Shaping an antibody Fv against a DUF4625 domain-containing protein

A helical glutamate, approached by both antibody chains at once, marked the binding site on this DUF4625 domain-containing protein from Odoribacteraceae. All structures and binding effects were predicted by computer, and none was measured.

Target sequence: MKQIYLLLFGVLFFVGCHDTKIGYLKTENASYGIDSLIIRKELDMTNVDDKNRVEKEIPWLTDNIQGVLGTAPIRYKLSGVKAPSVEAETIFLKEFKVRGGGRMELPLYTELPVGRYVVSLYLSNEDYSAVLTDVYTFIVKEK

Starting Fv: VH: QVQLVQSGAEVKKPGASVKVSCKASGYTFTDFVMHWVRQAPGQGLEWMGYIAPNVDLTKYNEKFRGKATMTSDTSASTAYMELSSLRSDDTAVYYCARFPTPIDPRAYWGQGTTVTVSS VL: DIVMTQSPSTLSASVGDRVTITCKASQDINKYLAWYQQKPGKAPKLLISDATSLASGVPSRFSGSGSGTEFTLTISSLQPDDFATYFCQQLLSYPVTFGQGTKLEIK

Numbering runs sequentially along each chain, without an antibody scheme. Binder residues are marked VH or VL, and unmarked ones belong to the target.

That glutamate, Glu87, lay against VH Pro102 and VL Tyr32, near the like charge of VL Asp50. Nearby, Val86 and Leu93 offered hydrophobic surface, while Lys77 and Glu89 formed salt bridges with VH Asp56 and VH Lys59. This design served as the first lead.

Candidate 1. VH valine 55 went to isoleucine and VH proline 100 to tyrosine. Binding-wise, the variant was predicted to be about unchanged. Isoleucine kept valine's contact with Leu78, and tyrosine hydrogen-bonded to Glu87, which proline had only grazed. Losses elsewhere at Leu93 and Lys94 may have offset the gain, and neither replacement was kept.

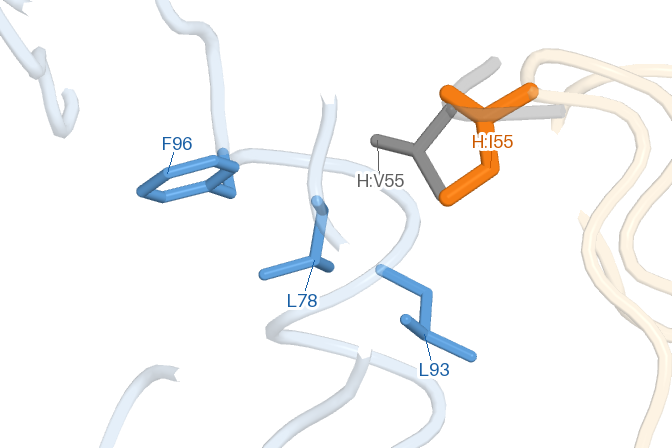
VH valine 55 (gray) to isoleucine (orange), with target Leu78, Leu93 and Phe96 (blue). Throughout, dashed lines are the polar contacts of just the one model drawn; the text counts only contacts that most of the models share.

Candidate 2. Consider VH tyrosine 50 to proline with VL serine 93 to proline, which greatly worsened predicted binding. No reliable complex emerged. The tyrosine had hydrogen-bonded to Glu89 and rested on Leu93, and either proline could also have distorted the backbone.

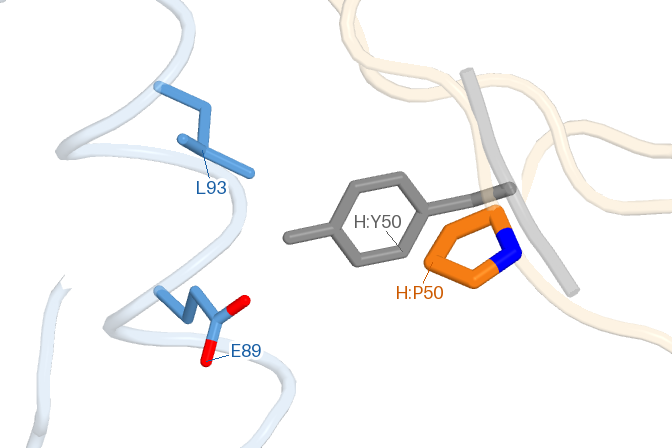
VH tyrosine 50 to proline, overlaid on the lead's pose, with target Glu89 and Leu93.

Candidate 3. Two changes were made: VH alanine 52 to valine and VL leucine 91 to isoleucine. The computed outcome was a steep decline. Alanine had touched Leu93, and leucine Val86 and Glu87. Branching near the backbone may have crowded either spot, but the new pose was uncertain.

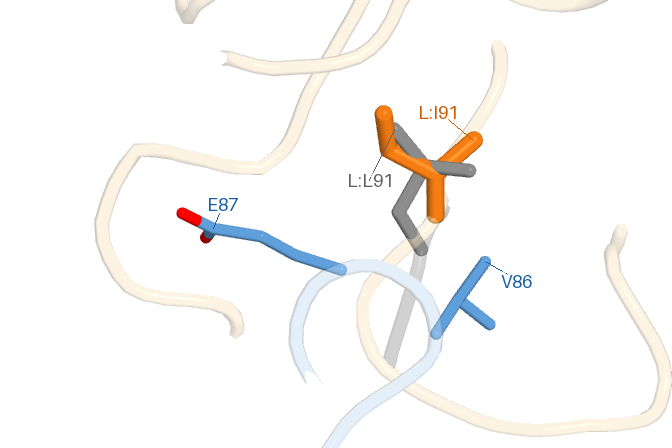
VL leucine 91 to isoleucine, with target Val86 and Glu87.

Candidate 4. With VH valine 33 to threonine, VH valine 55 to alanine and VL tyrosine 94 to glutamate, modelled binding was badly impaired. The Fv could not be placed reliably. Packing at Leu93, Leu78 and Val86 probably suffered, and the new acid may have repelled Glu89.

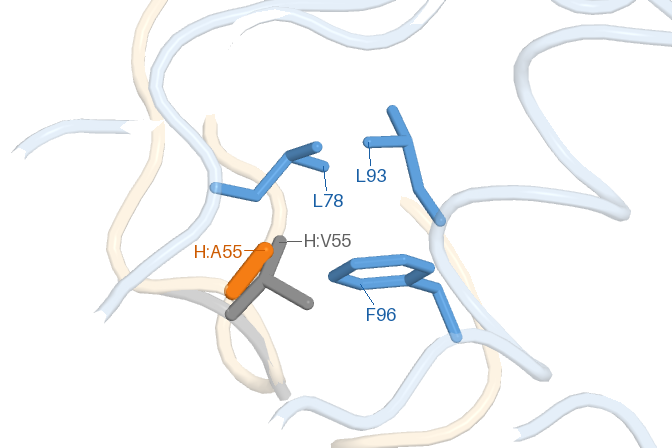
VH valine 55 to alanine, overlaid on the lead's pose, with target Leu78, Leu93 and Phe96.

Candidate 5. Consider VH proline 102 to tyrosine with VL tyrosine 94 to proline, which tended to leave predicted binding alone. VH Tyr102 traded packing on Glu87 for a backbone hydrogen bond, while VL Pro94 held Val86 but released Glu89. The current lead stayed.

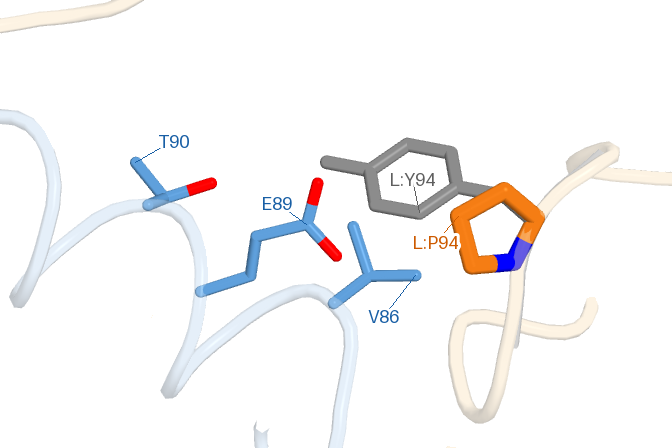
VL tyrosine 94 to proline, with target Val86, Glu89 and Thr90.

Candidate 6. The replacements, all in VH, were valine 33 to leucine, asparagine 54 to histidine and isoleucine 103 to alanine. Predicted binding fell sharply. Asparagine had hydrogen-bonded to the backbone of Leu93, Lys94 and Phe96, whereas histidine kept only the Leu93 bond. Leucine lost valine's contact with Leu93 and alanine fell short of Glu111, so the damage was plausibly shared.

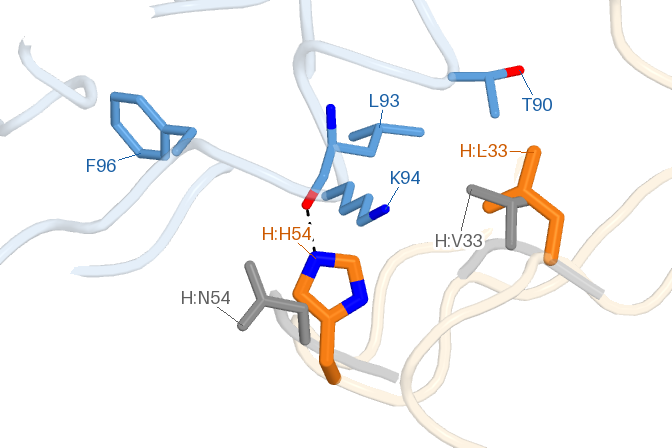
VH asparagine 54 to histidine and VH valine 33 to leucine, with target Thr90, Leu93, Lys94 and Phe96.

Candidate 7. VH valine 55 went to aspartate and VH isoleucine 103 to alanine. Binding-wise, the variant was predicted to be severely impaired. No dependable pose remained, perhaps because a charge now faced hydrophobic Leu78 and alanine was too short to reach Glu111.

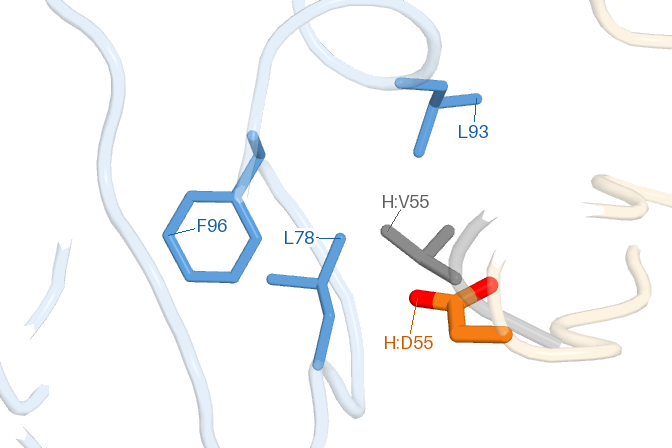
VH valine 55 to aspartate, overlaid on the lead's pose, with target Leu78, Leu93 and Phe96.

Candidate 8. Consider VH tyrosine 50 to phenylalanine, VL tyrosine 32 to serine and VL tyrosine 94 to phenylalanine, which made computed binding much worse. The complex was unresolved. Likely costs were the VH hydroxyl that could bond to Glu89 and the VL ring against Ser85 and Glu87.

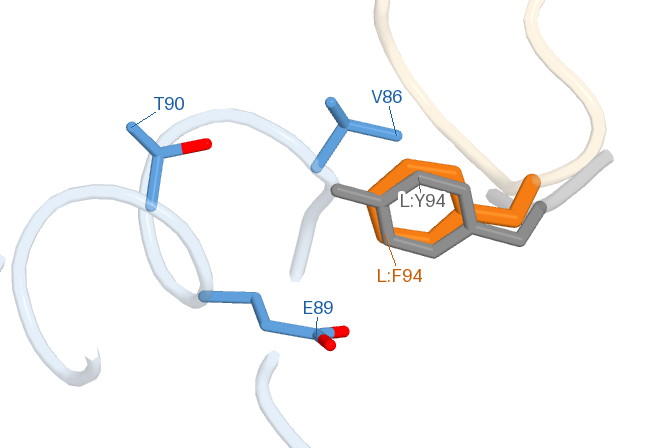
VL tyrosine 94 to phenylalanine, with target Val86, Glu89 and Thr90.

Candidate 9. Two changes were made: VH leucine 57 to valine and VL tyrosine 32 to lysine. The predicted outcome for binding was an improvement. Valine kept the Ser79 contact and added Leu78. Lysine turned packing against Glu87 into a salt bridge, perhaps also easing repulsion from VL Asp50. Both entered the current lead, their separate contributions unknown.

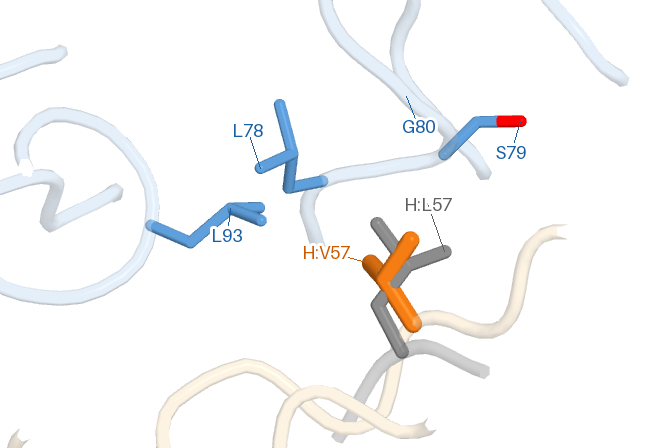
VH leucine 57 to valine, with target Leu78, Ser79, Gly80 and Leu93.

Candidate 10. With VH alanine 52 to serine and VH proline 102 to histidine, modelled binding was improved. Serine, still small, stayed against Leu93. Proline had merely leaned on Glu87, but histidine hydrogen-bonded to it and to the Glu111 backbone, and touched Pro113. Hydrogen-bond donors, which proline lacks, probably suited this acidic patch. Both replacements were carried forward.

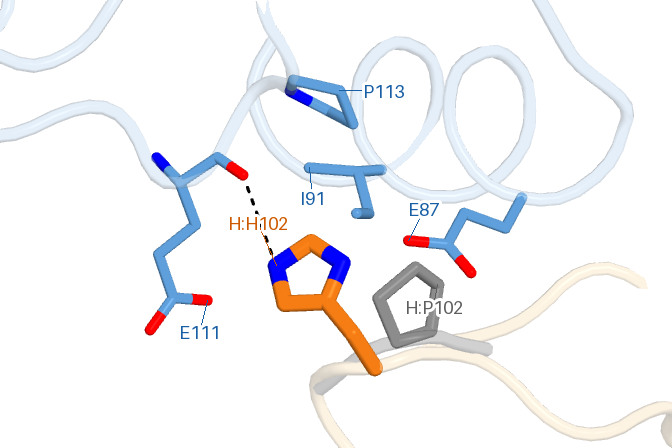
VH proline 102 to histidine, with target Glu87, Ile91, Glu111 and Pro113.

Candidate 11. Consider VH phenylalanine 32 to tyrosine, VH phenylalanine 99 to tyrosine and VL valine 96 to glycine, which together improved predicted binding. VH Tyr99 gained contact with Val86 as VL Gly96 gave it up, suggesting that glycine made room. VH Tyr32 still only brushed Thr90, while VH His102 engaged Glu111 further. All three replacements joined the current lead.

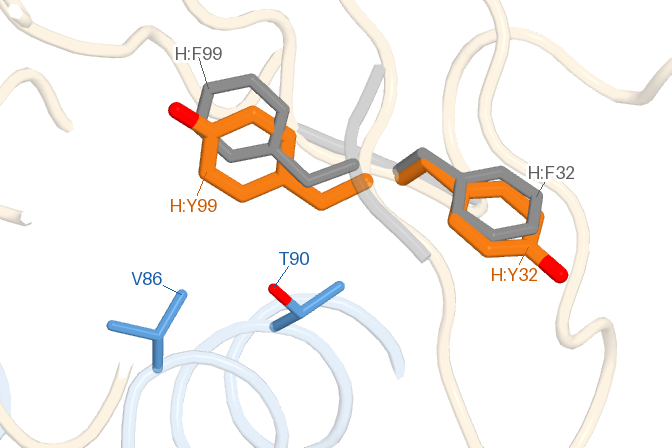
VH phenylalanines 32 and 99 to tyrosine, with target Val86 and Thr90.

Candidate 12. Three changes were made to VH: valine 55 to tyrosine, valine 57 to tyrosine and proline 100 to lysine. The outcome was a large decline in computed binding. The rings reached Phe96 and Gly80, and lysine paired with Glu87. However, VH Asp56 lost Lys77 and VH Asn54 lost the Lys94 backbone, so added bulk may have displaced more valuable contacts.

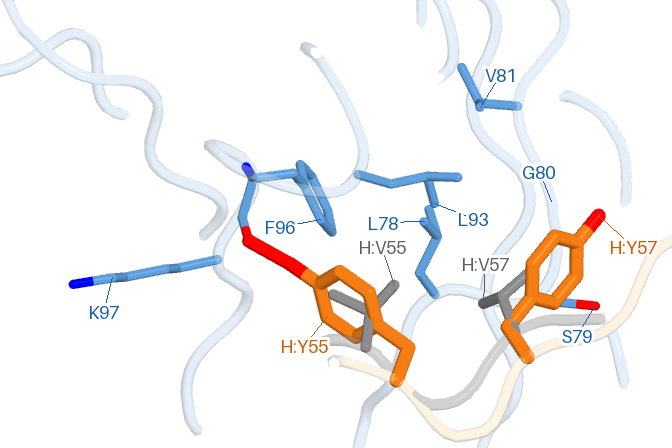
VH valines 55 and 57 to tyrosine, with target Leu78, Ser79, Gly80, Leu93 and Phe96.

Candidate 13. In VH, aspartate 31 went to tyrosine, valine 33 to isoleucine and serine 52 to arginine. Predicted binding was heavily impaired. The smaller originals had fitted against Lys94 and Leu93, which suggested crowding, though no trustworthy pose was available to confirm it.

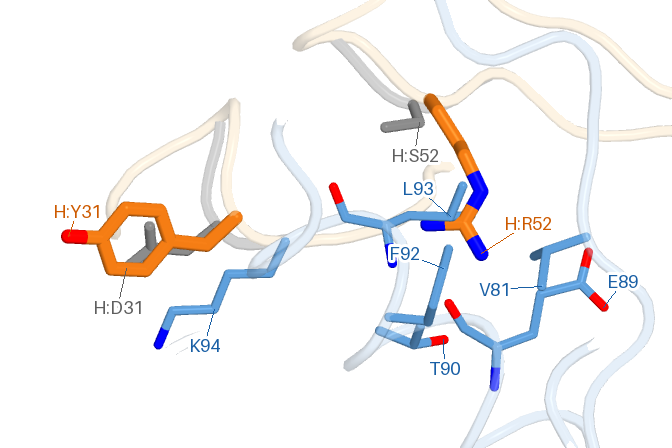
VH serine 52 to arginine and VH aspartate 31 to tyrosine, overlaid on the lead's pose, with target Glu89, Leu93 and Lys94.

Candidate 14. Consider VH tyrosine 32 to serine with VL tyrosine 94 to glutamate, which greatly worsened modelled binding. The pose was indeterminate. As in candidate 4, an acid replaced the ring against Val86 and Glu89, making repulsion a plausible but unisolated cause.

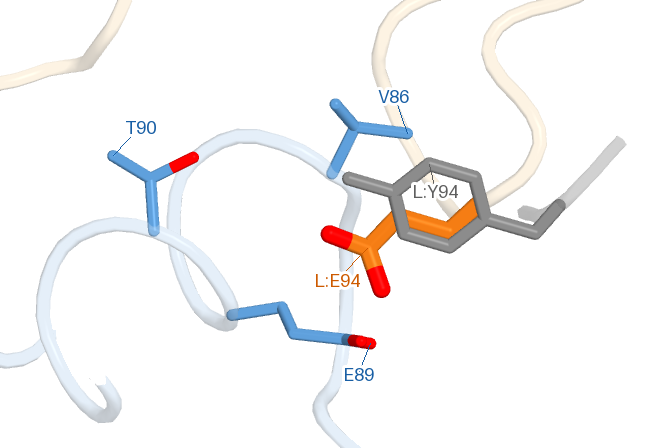
VL tyrosine 94 to glutamate, overlaid on the lead's pose, with target Val86, Glu89 and Thr90.

Candidate 15. The replacements were VH aspartate 31 to proline and VH tyrosine 50 to glycine. Expected binding dropped steeply, and no credible complex was found. Glycine removed the side chain spanning Glu89 and Leu93, while proline may have bent the loop beside Lys94.

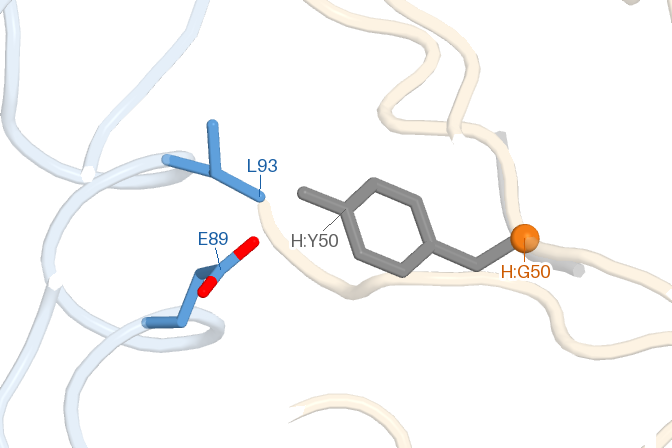
VH tyrosine 50 to glycine, overlaid on the lead's pose, with target Glu89 and Leu93.

Candidate 16. With VH tyrosine 50 to leucine and VL tyrosine 94 to histidine, predicted binding was essentially unchanged. Leucine scarcely reached Glu89, but histidine kept its predecessor's packing and hydrogen-bonded to that glutamate, apparently compensating from the other chain. Neither replacement was adopted.

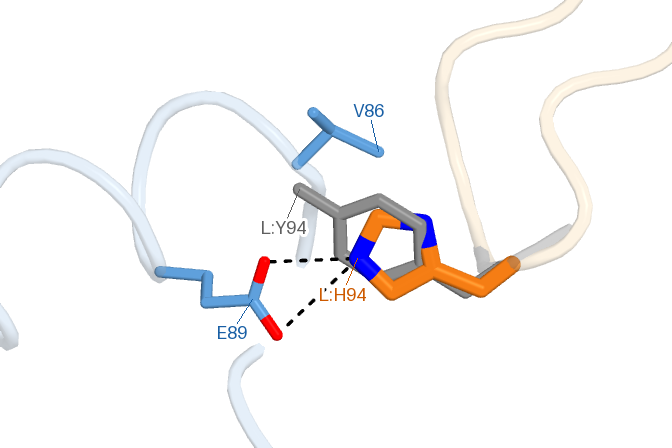
VL tyrosine 94 to histidine, with target Val86 and Glu89.

Candidate 17. Consider VH asparagine 54 to isoleucine, VH aspartate 56 to glycine and VL leucine 92 to phenylalanine, which left computed binding far worse. No pose was convincing. The leucine had been peripheral, so losing the amide's bonds to the target backbone and the Lys77 salt bridge seemed the likelier explanation.

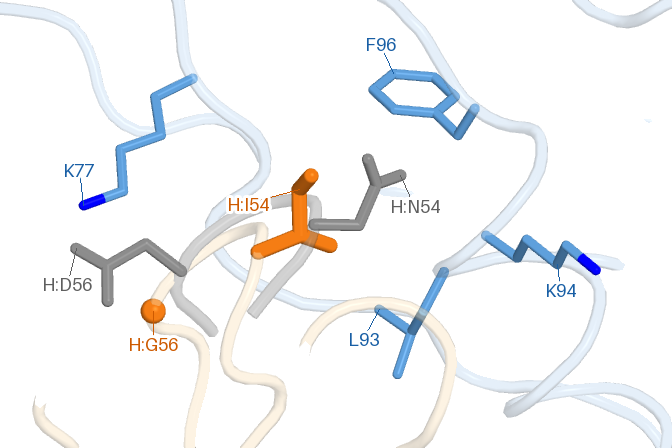
VH asparagine 54 to isoleucine and VH aspartate 56 to glycine, with target Lys77, Leu93, Lys94 and Phe96.

Candidate 11, which included the replacements from candidates 9 and 10, was best overall, with a confidently modelled interface and far better predicted binding than the start.

Final Fv: VH: QVQLVQSGAEVKKPGASVKVSCKASGYTFTDYVMHWVRQAPGQGLEWMGYISPNVDVTKYNEKFRGKATMTSDTSASTAYMELSSLRSDDTAVYYCARYPTHIDPRAYWGQGTTVTVSS VL: DIVMTQSPSTLSASVGDRVTITCKASQDINKKLAWYQQKPGKAPKLLISDATSLASGVPSRFSGSGSGTEFTLTISSLQPDDFATYFCQQLLSYPGTFGQGTKLEIK

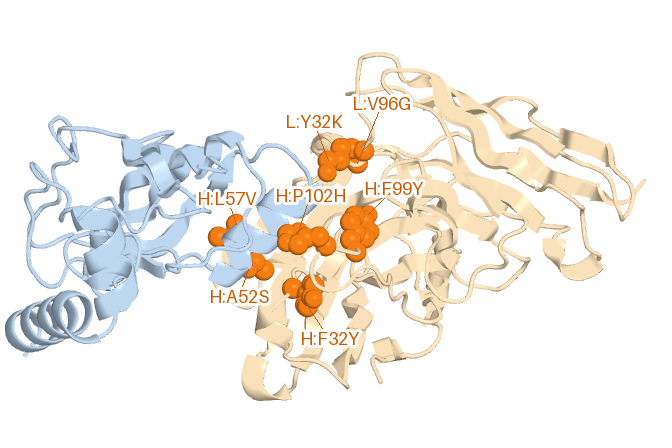
The final complex, with the target pale blue, the binder pale orange and side chains differing from the start as orange spheres.

The predictions favored positive charges and hydrogen-bond donors facing the target's glutamates: VL Lys32 at Glu87, VH His102 between Glu87 and Glu111, and VH Lys59 with VH Tyr50 at Glu89, where VL His94 could apparently stand in for the tyrosine. They favored packing around Val86 from VH Tyr99, VL Leu91 and VL Tyr94, and compact side chains at VH 33, 52, 55 and 57 against Leu93 and Leu78. They also favored keeping VH Asn54 on the target backbone and VH Asp56 paired with Lys77.

Replacements always came in groups, so individual effects remained inferences. With that caution, the predictions argued against acids at VL 94 or VH 55, proline or glycine at VH 50, shortening VH Ile103, and bulky additions around Leu93.